Varying a minibinder against the flagellar protein FliJ

The binder covers a mostly helical surface of FliJ from Geoalkalibacter, where a stretch near the start of the chain lies beside a much later one. The surface mixes aliphatic side chains with a tyrosine and several charged groups.

The target sequence: MKNSFKLQPVLNYRQILEDQAKQDLARSLQQEADLLLKLTREEQELGDLYRELEERQRAGIRCEHLLLFQNRISHKVETLAQLVEDMERLQQQILRKRRHLTEAGRDKKLLEKLKEKKRLEFEEESKRREAIVLDEIAVQFHRR

The starting binder, 63 residues long: MSPSSRRHLRRELRKFVKALWIAVKEIEAGAPYSDEEKEVVYYVYGNLSPFRQSILAEIEAEA

Computed backbone of the complex, before any changes:
């Protein structure tokens, strides 16, 4: 019987699953970073709109221009609300993807530990056989 | 996922299921598997998804 890990194809597939889970999580974390930047920018722009409105009110804004500002602010608020919902959904996906990665890693680790145990057992057996052969040589040498 | 990556995954999946099937058959025939090896084999076997179970059924039918 060859010294090979009988369950190597199972370990190989578990490695593929873990790698896929890692890549999937990494993509979602990049999406989170991108969405956070967009959210931060939109918040800044809304703040800029409020400050501009305050300046125009002090300078005497006309009624039709005030309505235009209110429409722009309303649109920005709706955009921010949508981005917050998107962020919340993405964060729930990230939690699920972290759990999947943890499970995939645990499943792979189980097989890695078994493979290492079998490797050490083979090495110990090889050392015992070598010691037996060396002892046989020493016994034959002393017969004279 | 590229078509070549998808084909590679299918081949690895089939290798995985076949190796698992062989291990179960060897255990049933009395091959010297350690208790730890048996536990891993049966744990993985019992957790096969429906898609992987269909591959297992194909392999069983070919035997």
């Amino acid at each position: 019987m060859k010294n090979s890990f009988k369950l190597q194809p199972v370990l190989n597939y578990r490695q593929i699953l873990e790698d896929q889970a890692k890549q999937d999580l990494a993509r979602s974390l990049q999406q989170e970073a991108d969405l956070l930047l967009k959210l931060t920018r939109e918040e800044q722009e809304l703040g800029d709109l409020y400050r501009e409105l305050e300046e125009r009110q002090r300078a005497g804004i006309r009624c039709e221009h005030l309505l235009l500002f209110q429409n722009r602010i309303s649109h920005k608020v709706e955009t921010l609300a949508q981005l917050v919902e998107d962020m919340e959904r993405l964060q729930q996906q990230i939690l699920r993807k972290r759990r999947h990665l943890t499970e995939a890693g645990r499943d792979k680790k189980l097989l890695e530990k078994l493979k290492e145990k079998k490797r050490l057992e083979f090495e110990e057996e090889s050392k015992r056989r070598e010691a037996i052969v060396l002892d046989e040589i020493a016994v034959q040498f002393h017969r004279r | 996922m590229s078509p070549s990556s998808r084909r590679h995954l299918r081949r690895e999946l089939r290798k995985f299921v076949k190796a698992l099937w062989i291990a179960v058959k060897e255990i049933e025939a009395g091959a010297p598997y350690s208790d730890e090896e048996k536990e891993v084999v049966y744990y993985v076997y019992g957790n096969l998804s429906p898609f992987r179970q269909s591959i297992l059924a194909e392999i069983e039918a070919e035997a």

All structures and outcomes here come from computer prediction, and none is measured in an experiment. Each trial alters the baseline, meaning the best design so far. Changed residues always belong to the binder, and FliJ residues are marked as the target's.

Trial 1 changes leucine 9 to phenylalanine, alanine 23 to leucine, valine 41 to alanine and valine 44 to glycine. Versus the baseline, the variant is predicted to be about as good a binder. In helix 1, Phe9 settles against target Tyr13 and Ile16, while Leu23 only grazes target Leu7. In helix 2, the shortened residues 41 and 44 let go of target Leu7 and Val10. Gains and losses may cancel.

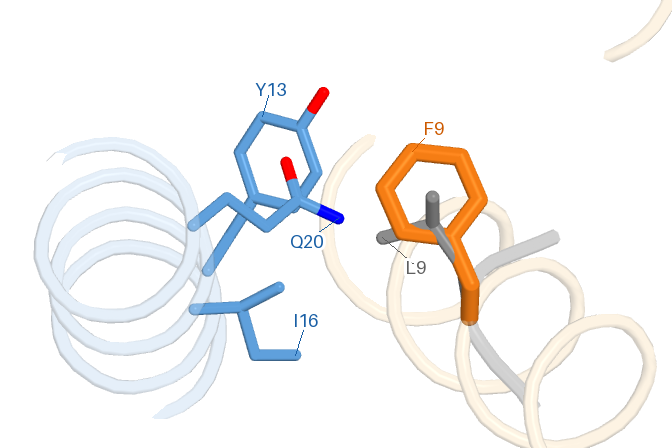
Leucine 9 (gray) changes to phenylalanine (orange) beside target Tyr13, Ile16 and Gln20 (blue). Each close-up shows one of several predicted models, with close polar atoms joined by dashes; the text counts only contacts that most of the models share.

In trial 2, the predicted binding outcome for glutamate 36 to leucine is a loss. Glu36, in helix 2, rests on target Leu114 and forms a salt bridge with target Lys117. The variant cannot be placed reliably, but the missing charge is a plausible cause.

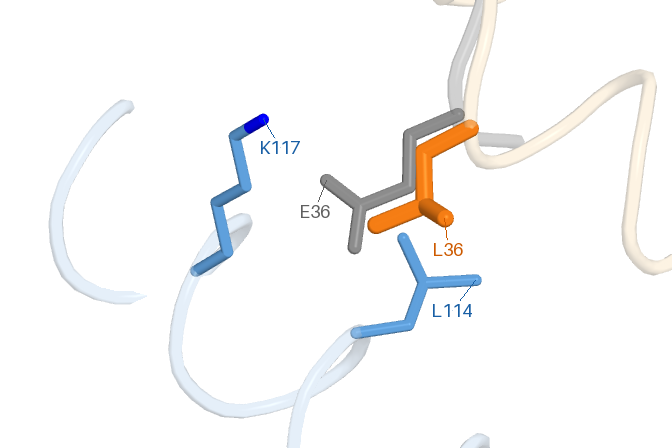
Glutamate 36 changes to leucine near target Leu114 and Lys117.

After trial 3 changes glutamate 37 to valine, modelled binding deteriorates. Glu37 touches target Leu114 and pairs with target Lys118. No dependable arrangement emerges for valine, which suggests that this neighboring salt bridge matters too.

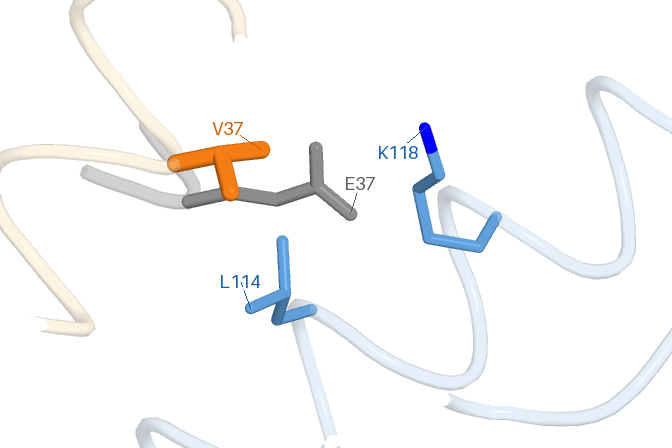
Glutamate 37 to valine is overlaid on the baseline pose, with target Leu114 and Lys118.

Trial 4, leucine 9 to methionine, is predicted to leave the strength of the interaction much as it is. Methionine lies against target Ile16 and Gln20, which leucine only brushes, but the closer fit brings no clear benefit.

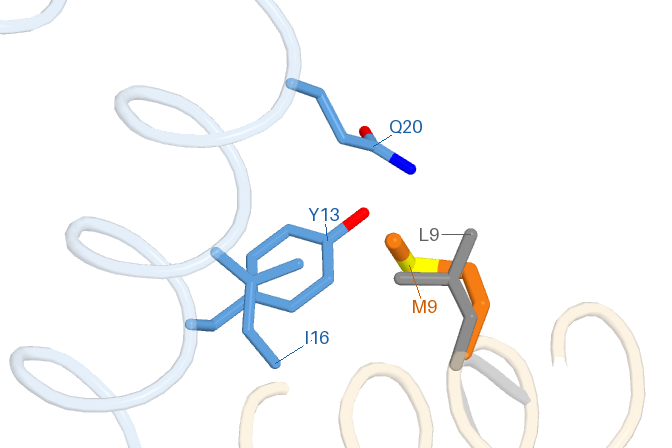
Leucine 9 changes to methionine near target Tyr13, Ile16 and Gln20.

Relative to the baseline, valine 40 to methionine in trial 5 is expected to bind worse. Val40, in helix 2, nestles among target Leu110, Leu111 and Leu114. The longer methionine may fit poorly there, though its placement is uncertain.

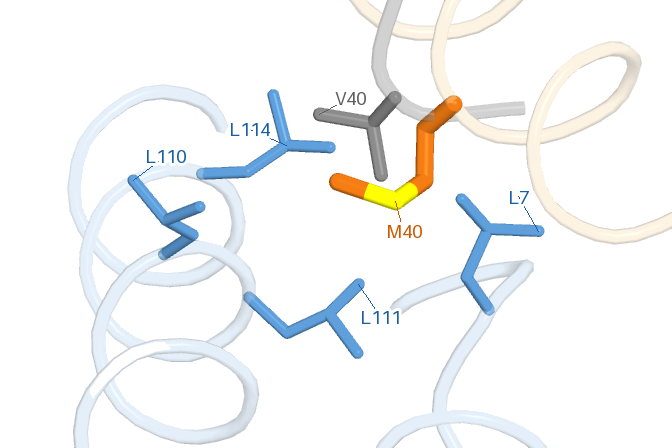
Valine 40 changes to methionine among target Leu7, Leu110, Leu111 and Leu114.

Trial 6 combines histidine 8 to serine, glutamate 37 to arginine, valine 40 to methionine and valine 44 to glutamine. The variant is predicted to be the weaker binder, and its position is unresolved. Besides repeating Met40, it would bring a positive charge toward target Lys118 and a polar amide toward target Val10. Any of these could contribute.

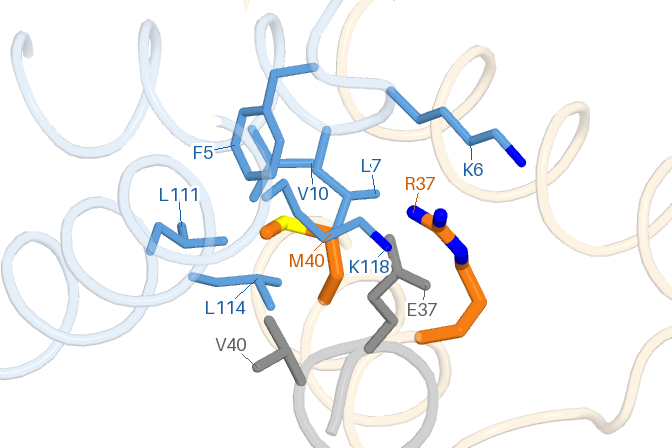
Valine 40 to methionine and glutamate 37 to arginine are overlaid on the baseline pose, near target Leu7, Leu111, Leu114 and Lys118.

Trial 7 changes glutamate 12 to glutamine, valine 40 to phenylalanine, tyrosine 43 to phenylalanine and valine 44 to leucine. The computed outcome is a loss, with no trustworthy geometry. Phe40 might crowd the target leucines that accommodate valine, but the changes facing target Ile16, Asp107 and Val10 cannot be excluded.

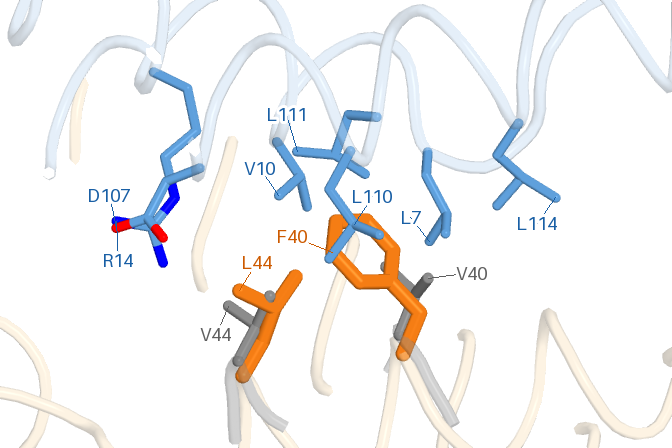
Valine 40 to phenylalanine and valine 44 to leucine are overlaid on the baseline pose, near target Val10, Leu110, Leu111 and Leu114.

After trial 8 changes phenylalanine 16 to alanine, predicted binding improves greatly. Alanine, in helix 1, meets target Val10 and Tyr13 just as the ring does. Binder Leu9 now rests on target Tyr13, binder Leu20 reaches target Val10, and binder Glu26 pairs with target Lys6, although helix 2 gives up some packing. The bulky ring probably holds helix 1 away from the surface. Ala16 enters the baseline.

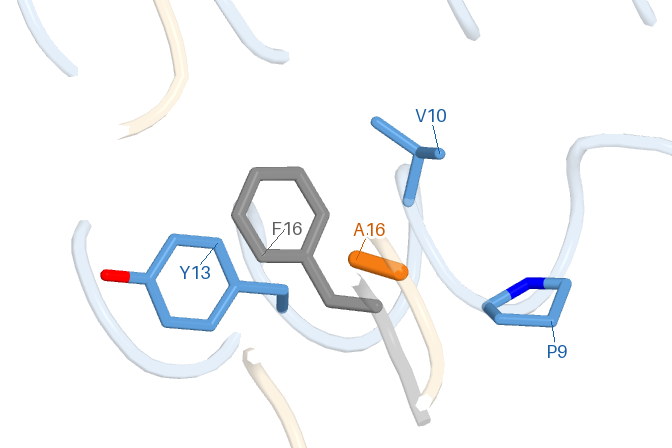
Phenylalanine 16 changes to alanine near target Pro9, Val10 and Tyr13.

Trial 9, arginine 52 to aspartate, leaves predicted binding essentially alone. In the starting design, Arg52 of helix 3 hydrogen bonds to target Tyr13, but with Ala16 present neither arginine nor aspartate holds a lasting contact. The change is not kept.

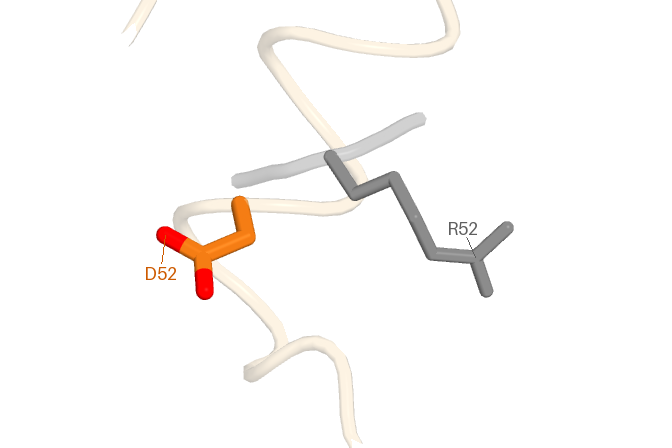
Arginine 52 changes to aspartate, with no target residue close enough to draw.

In trial 10, valine 40 to isoleucine is expected to bind about the same. Isoleucine keeps target Leu114 and adds target Leu110, so a little extra hydrocarbon seems to fit without paying off.

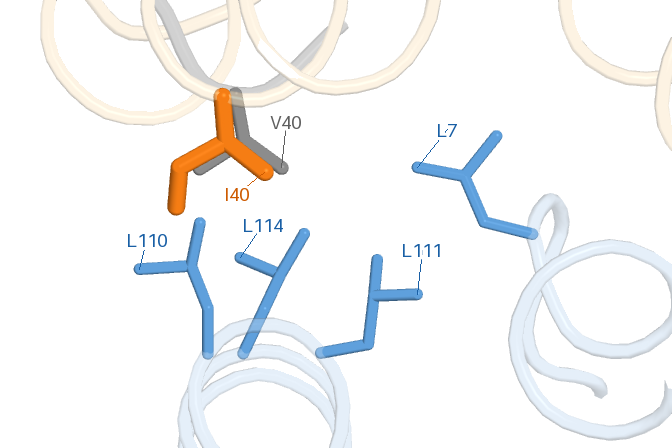
Valine 40 changes to isoleucine among target Leu7, Leu110, Leu111 and Leu114.

Trial 11, tyrosine 43 to serine, gives a binder predicted to match the baseline. Serine loses the ring's contact with target Leu110, suggesting that this helix 2 contact carries little weight here.

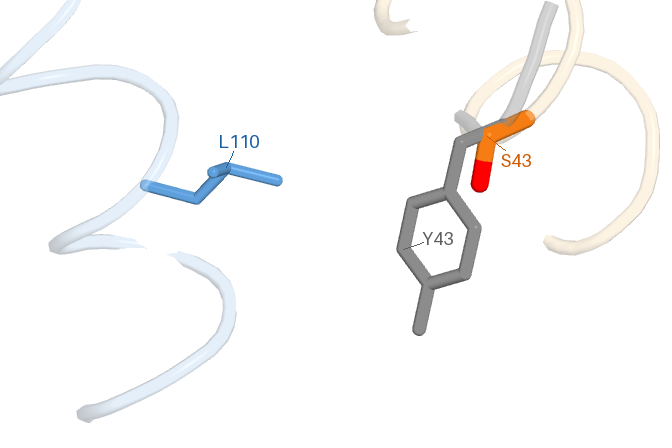
Tyrosine 43 changes to serine beside target Leu110.

Trial 12 changes glutamate 12 to lysine, alanine 19 to aspartate, leucine 20 to histidine and alanine 23 to leucine. The predicted outcome is a large loss, and the binder finds no convincing position. In the baseline, binder Ala19 and Leu20 cover target Pro9 and Val10. Burying charged or polar groups on that nonpolar patch is probably costly, though no change is isolated.

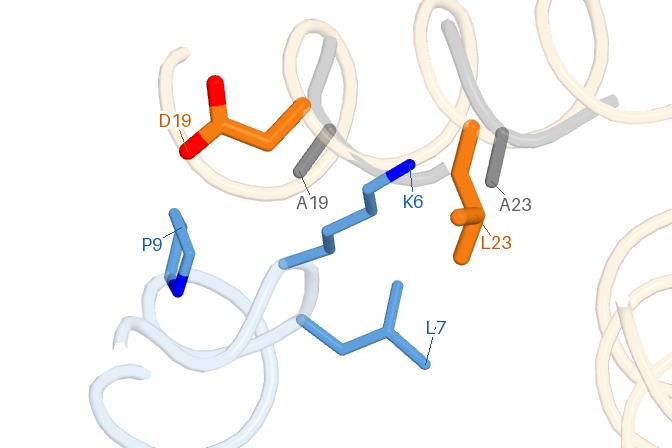
Alanine 19 to aspartate and alanine 23 to leucine are overlaid on the baseline pose, with target Lys6, Leu7 and Pro9.

After trial 13 changes glutamate 36 to aspartate, modelled binding remains comparable. The shorter acid packs less against target Lys117 but retains the salt bridge. Together with the leucine result, this suggests that charge matters more than length.

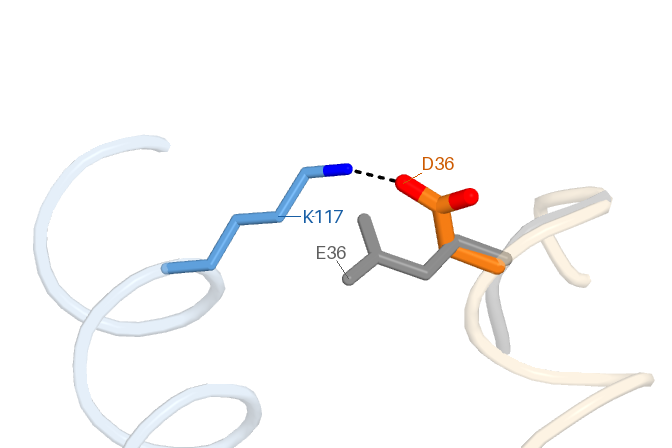
Glutamate 36 changes to aspartate beside target Lys117.

Trial 14, valine 44 to phenylalanine, is predicted to strengthen the interaction. Valine in this baseline rests only on target Leu111, whereas the ring also reaches target Val10, Arg14, Asp107 and Leu110. It appears to fill a space between the two target stretches, and nearby helix 2 residues regain their packing on target Leu110 and Leu114. Phe44 joins Ala16 in the baseline.

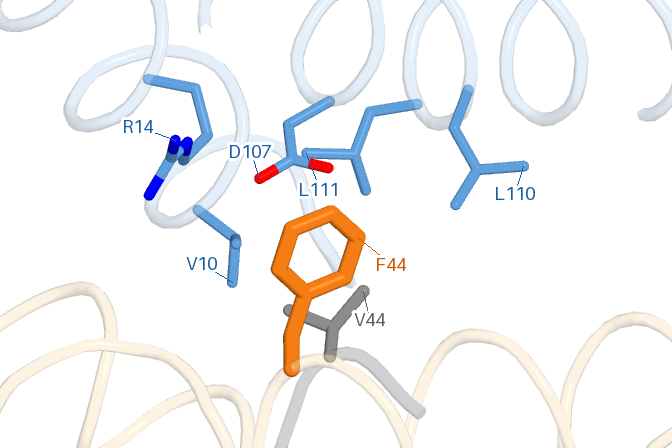
Valine 44 changes to phenylalanine among target Val10, Arg14, Asp107, Leu110 and Leu111.

Relative to that baseline, histidine 8 to serine in trial 15 is expected to bind about the same. This helix 1 histidine only skims target Ile16, so little seems lost when serine falls short of it.

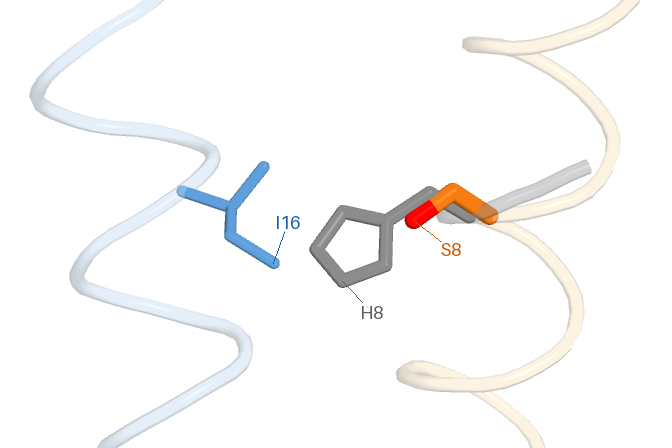
Histidine 8 changes to serine near target Ile16.

Trial 16 combines glutamate 12 to tryptophan, leucine 20 to phenylalanine, glutamate 26 to valine and glutamate 36 to aspartate. The variant is predicted to be a far weaker binder. The pose shifts: residue 12 moves from target Ile16 to target Tyr13, which binder Leu9 and Leu13 abandon. Residue 20 leaves target Val10, and residue 26 loses its bridge to target Lys6. Asp36 pairs with target Lys117 and Lys118 but approaches the like-charged target Glu121. Since Asp36 alone is tolerated in trial 13, the helix 1 changes are the likelier cause.

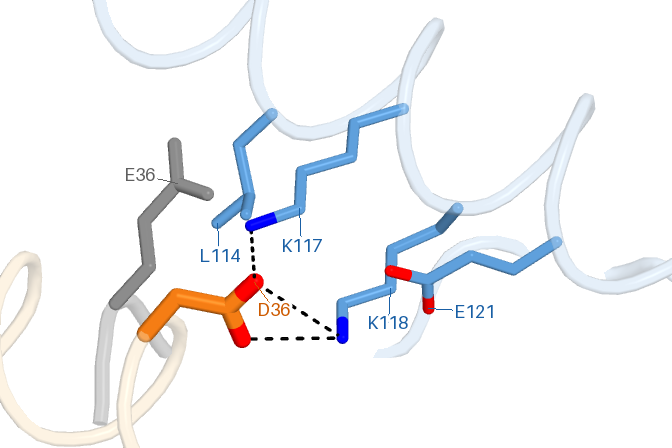
Glutamate 36 changes to aspartate near target Leu114, Lys117, Lys118 and Glu121.

In trial 17, the computed outcome for valine 40 to leucine is a wash. Both side chains lie against target Leu110 and Leu114, consistent with a site that accepts branched aliphatic residues.

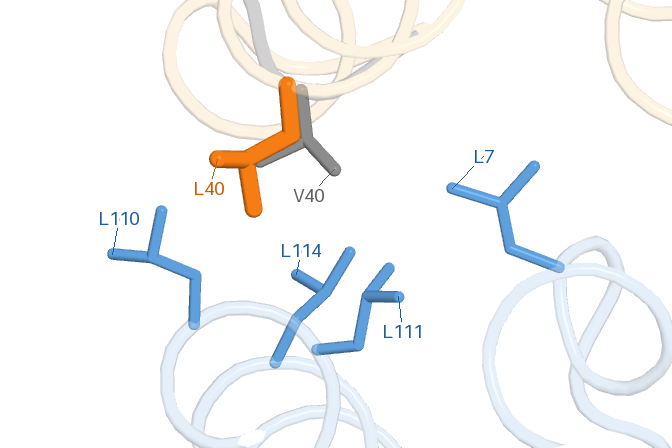
Valine 40 changes to leucine among target Leu7, Leu110, Leu111 and Leu114.

After trial 18 changes leucine 9 to glycine, predicted binding stays comparable. Packing against target Tyr13 and Ile16 largely disappears, so the contacts do not explain the result, but it agrees with the earlier tolerance at this position.

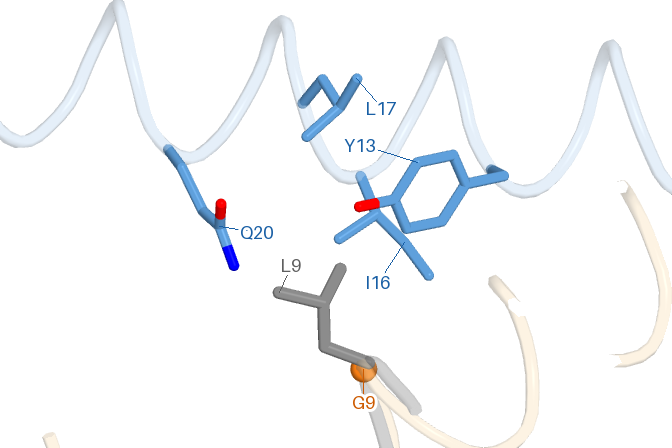
Leucine 9 changes to glycine near target Tyr13, Ile16, Leu17 and Gln20.

Trial 19 changes leucine 13 to alanine, arginine 52 to aspartate, isoleucine 59 to valine and glutamate 60 to lysine. Together they are predicted to strengthen the interaction. Ala13, in helix 1, still touches target Tyr13, and Asp52 now packs against that tyrosine and hydrogen bonds to it. Residues 59 and 60 in helix 3 make no lasting target contact, and binder Glu26 loses its salt bridge. Asp52 alone is neutral in trial 9, so the smaller residue 13 may give it access, but no single change can take the credit. All four are kept.

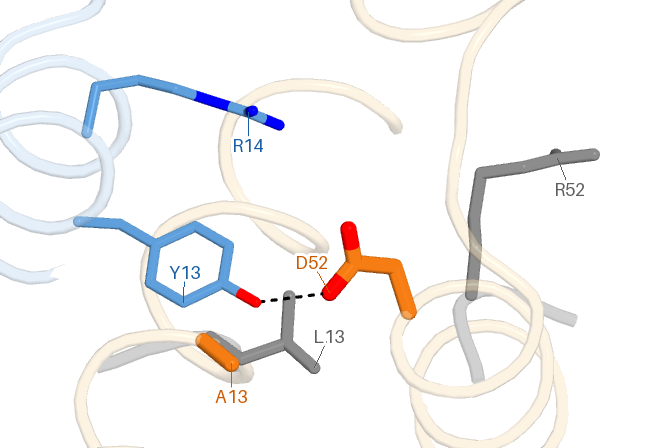
Arginine 52 changes to aspartate and leucine 13 to alanine near target Tyr13 and Arg14.

The best design in the series carries Ala13, Ala16, Phe44, Asp52, Val59 and Lys60. Its interface is modelled with confidence, and it is predicted to bind far better than the start.

Its sequence: MSPSSRRHLRREARKAVKALWIAVKEIEAGAPYSDEEKEVVYYFYGNLSPFDQSILAEVKAEA

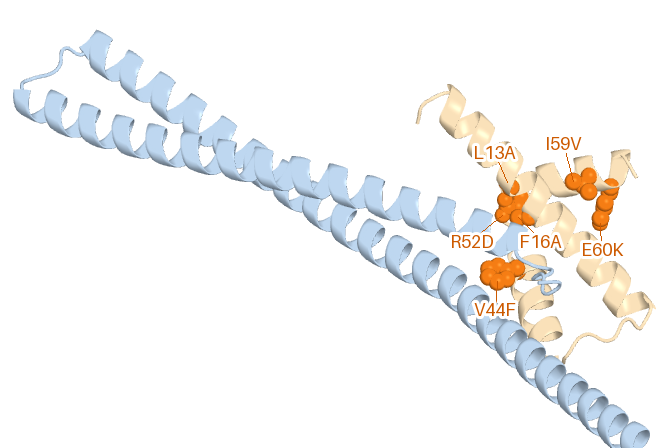
The final complex shows the target in pale blue and the binder in pale orange, with side chains that differ from the start as orange spheres.

Against this target, the predictions favor a small side chain at binder position 16, facing target Val10 and Tyr13, and a large aromatic one at position 44, between the two target stretches. They favor acids at 36 and 37, opposite target Lys117 and Lys118, and a branched aliphatic residue at 40 against the target leucines. On the weaker evidence of combined changes, they also favor nonpolar Ala19 and Leu20 over target Pro9 and Val10, and Ala13 with Asp52 around target Tyr13. Positions 8, 9 and 43 appear permissive. The choices to avoid are phenylalanine at 16, methionine at 40, removal of either acid at 36 or 37, and probably polar or bulky replacements along the helix 1 face at 12, 19 and 20.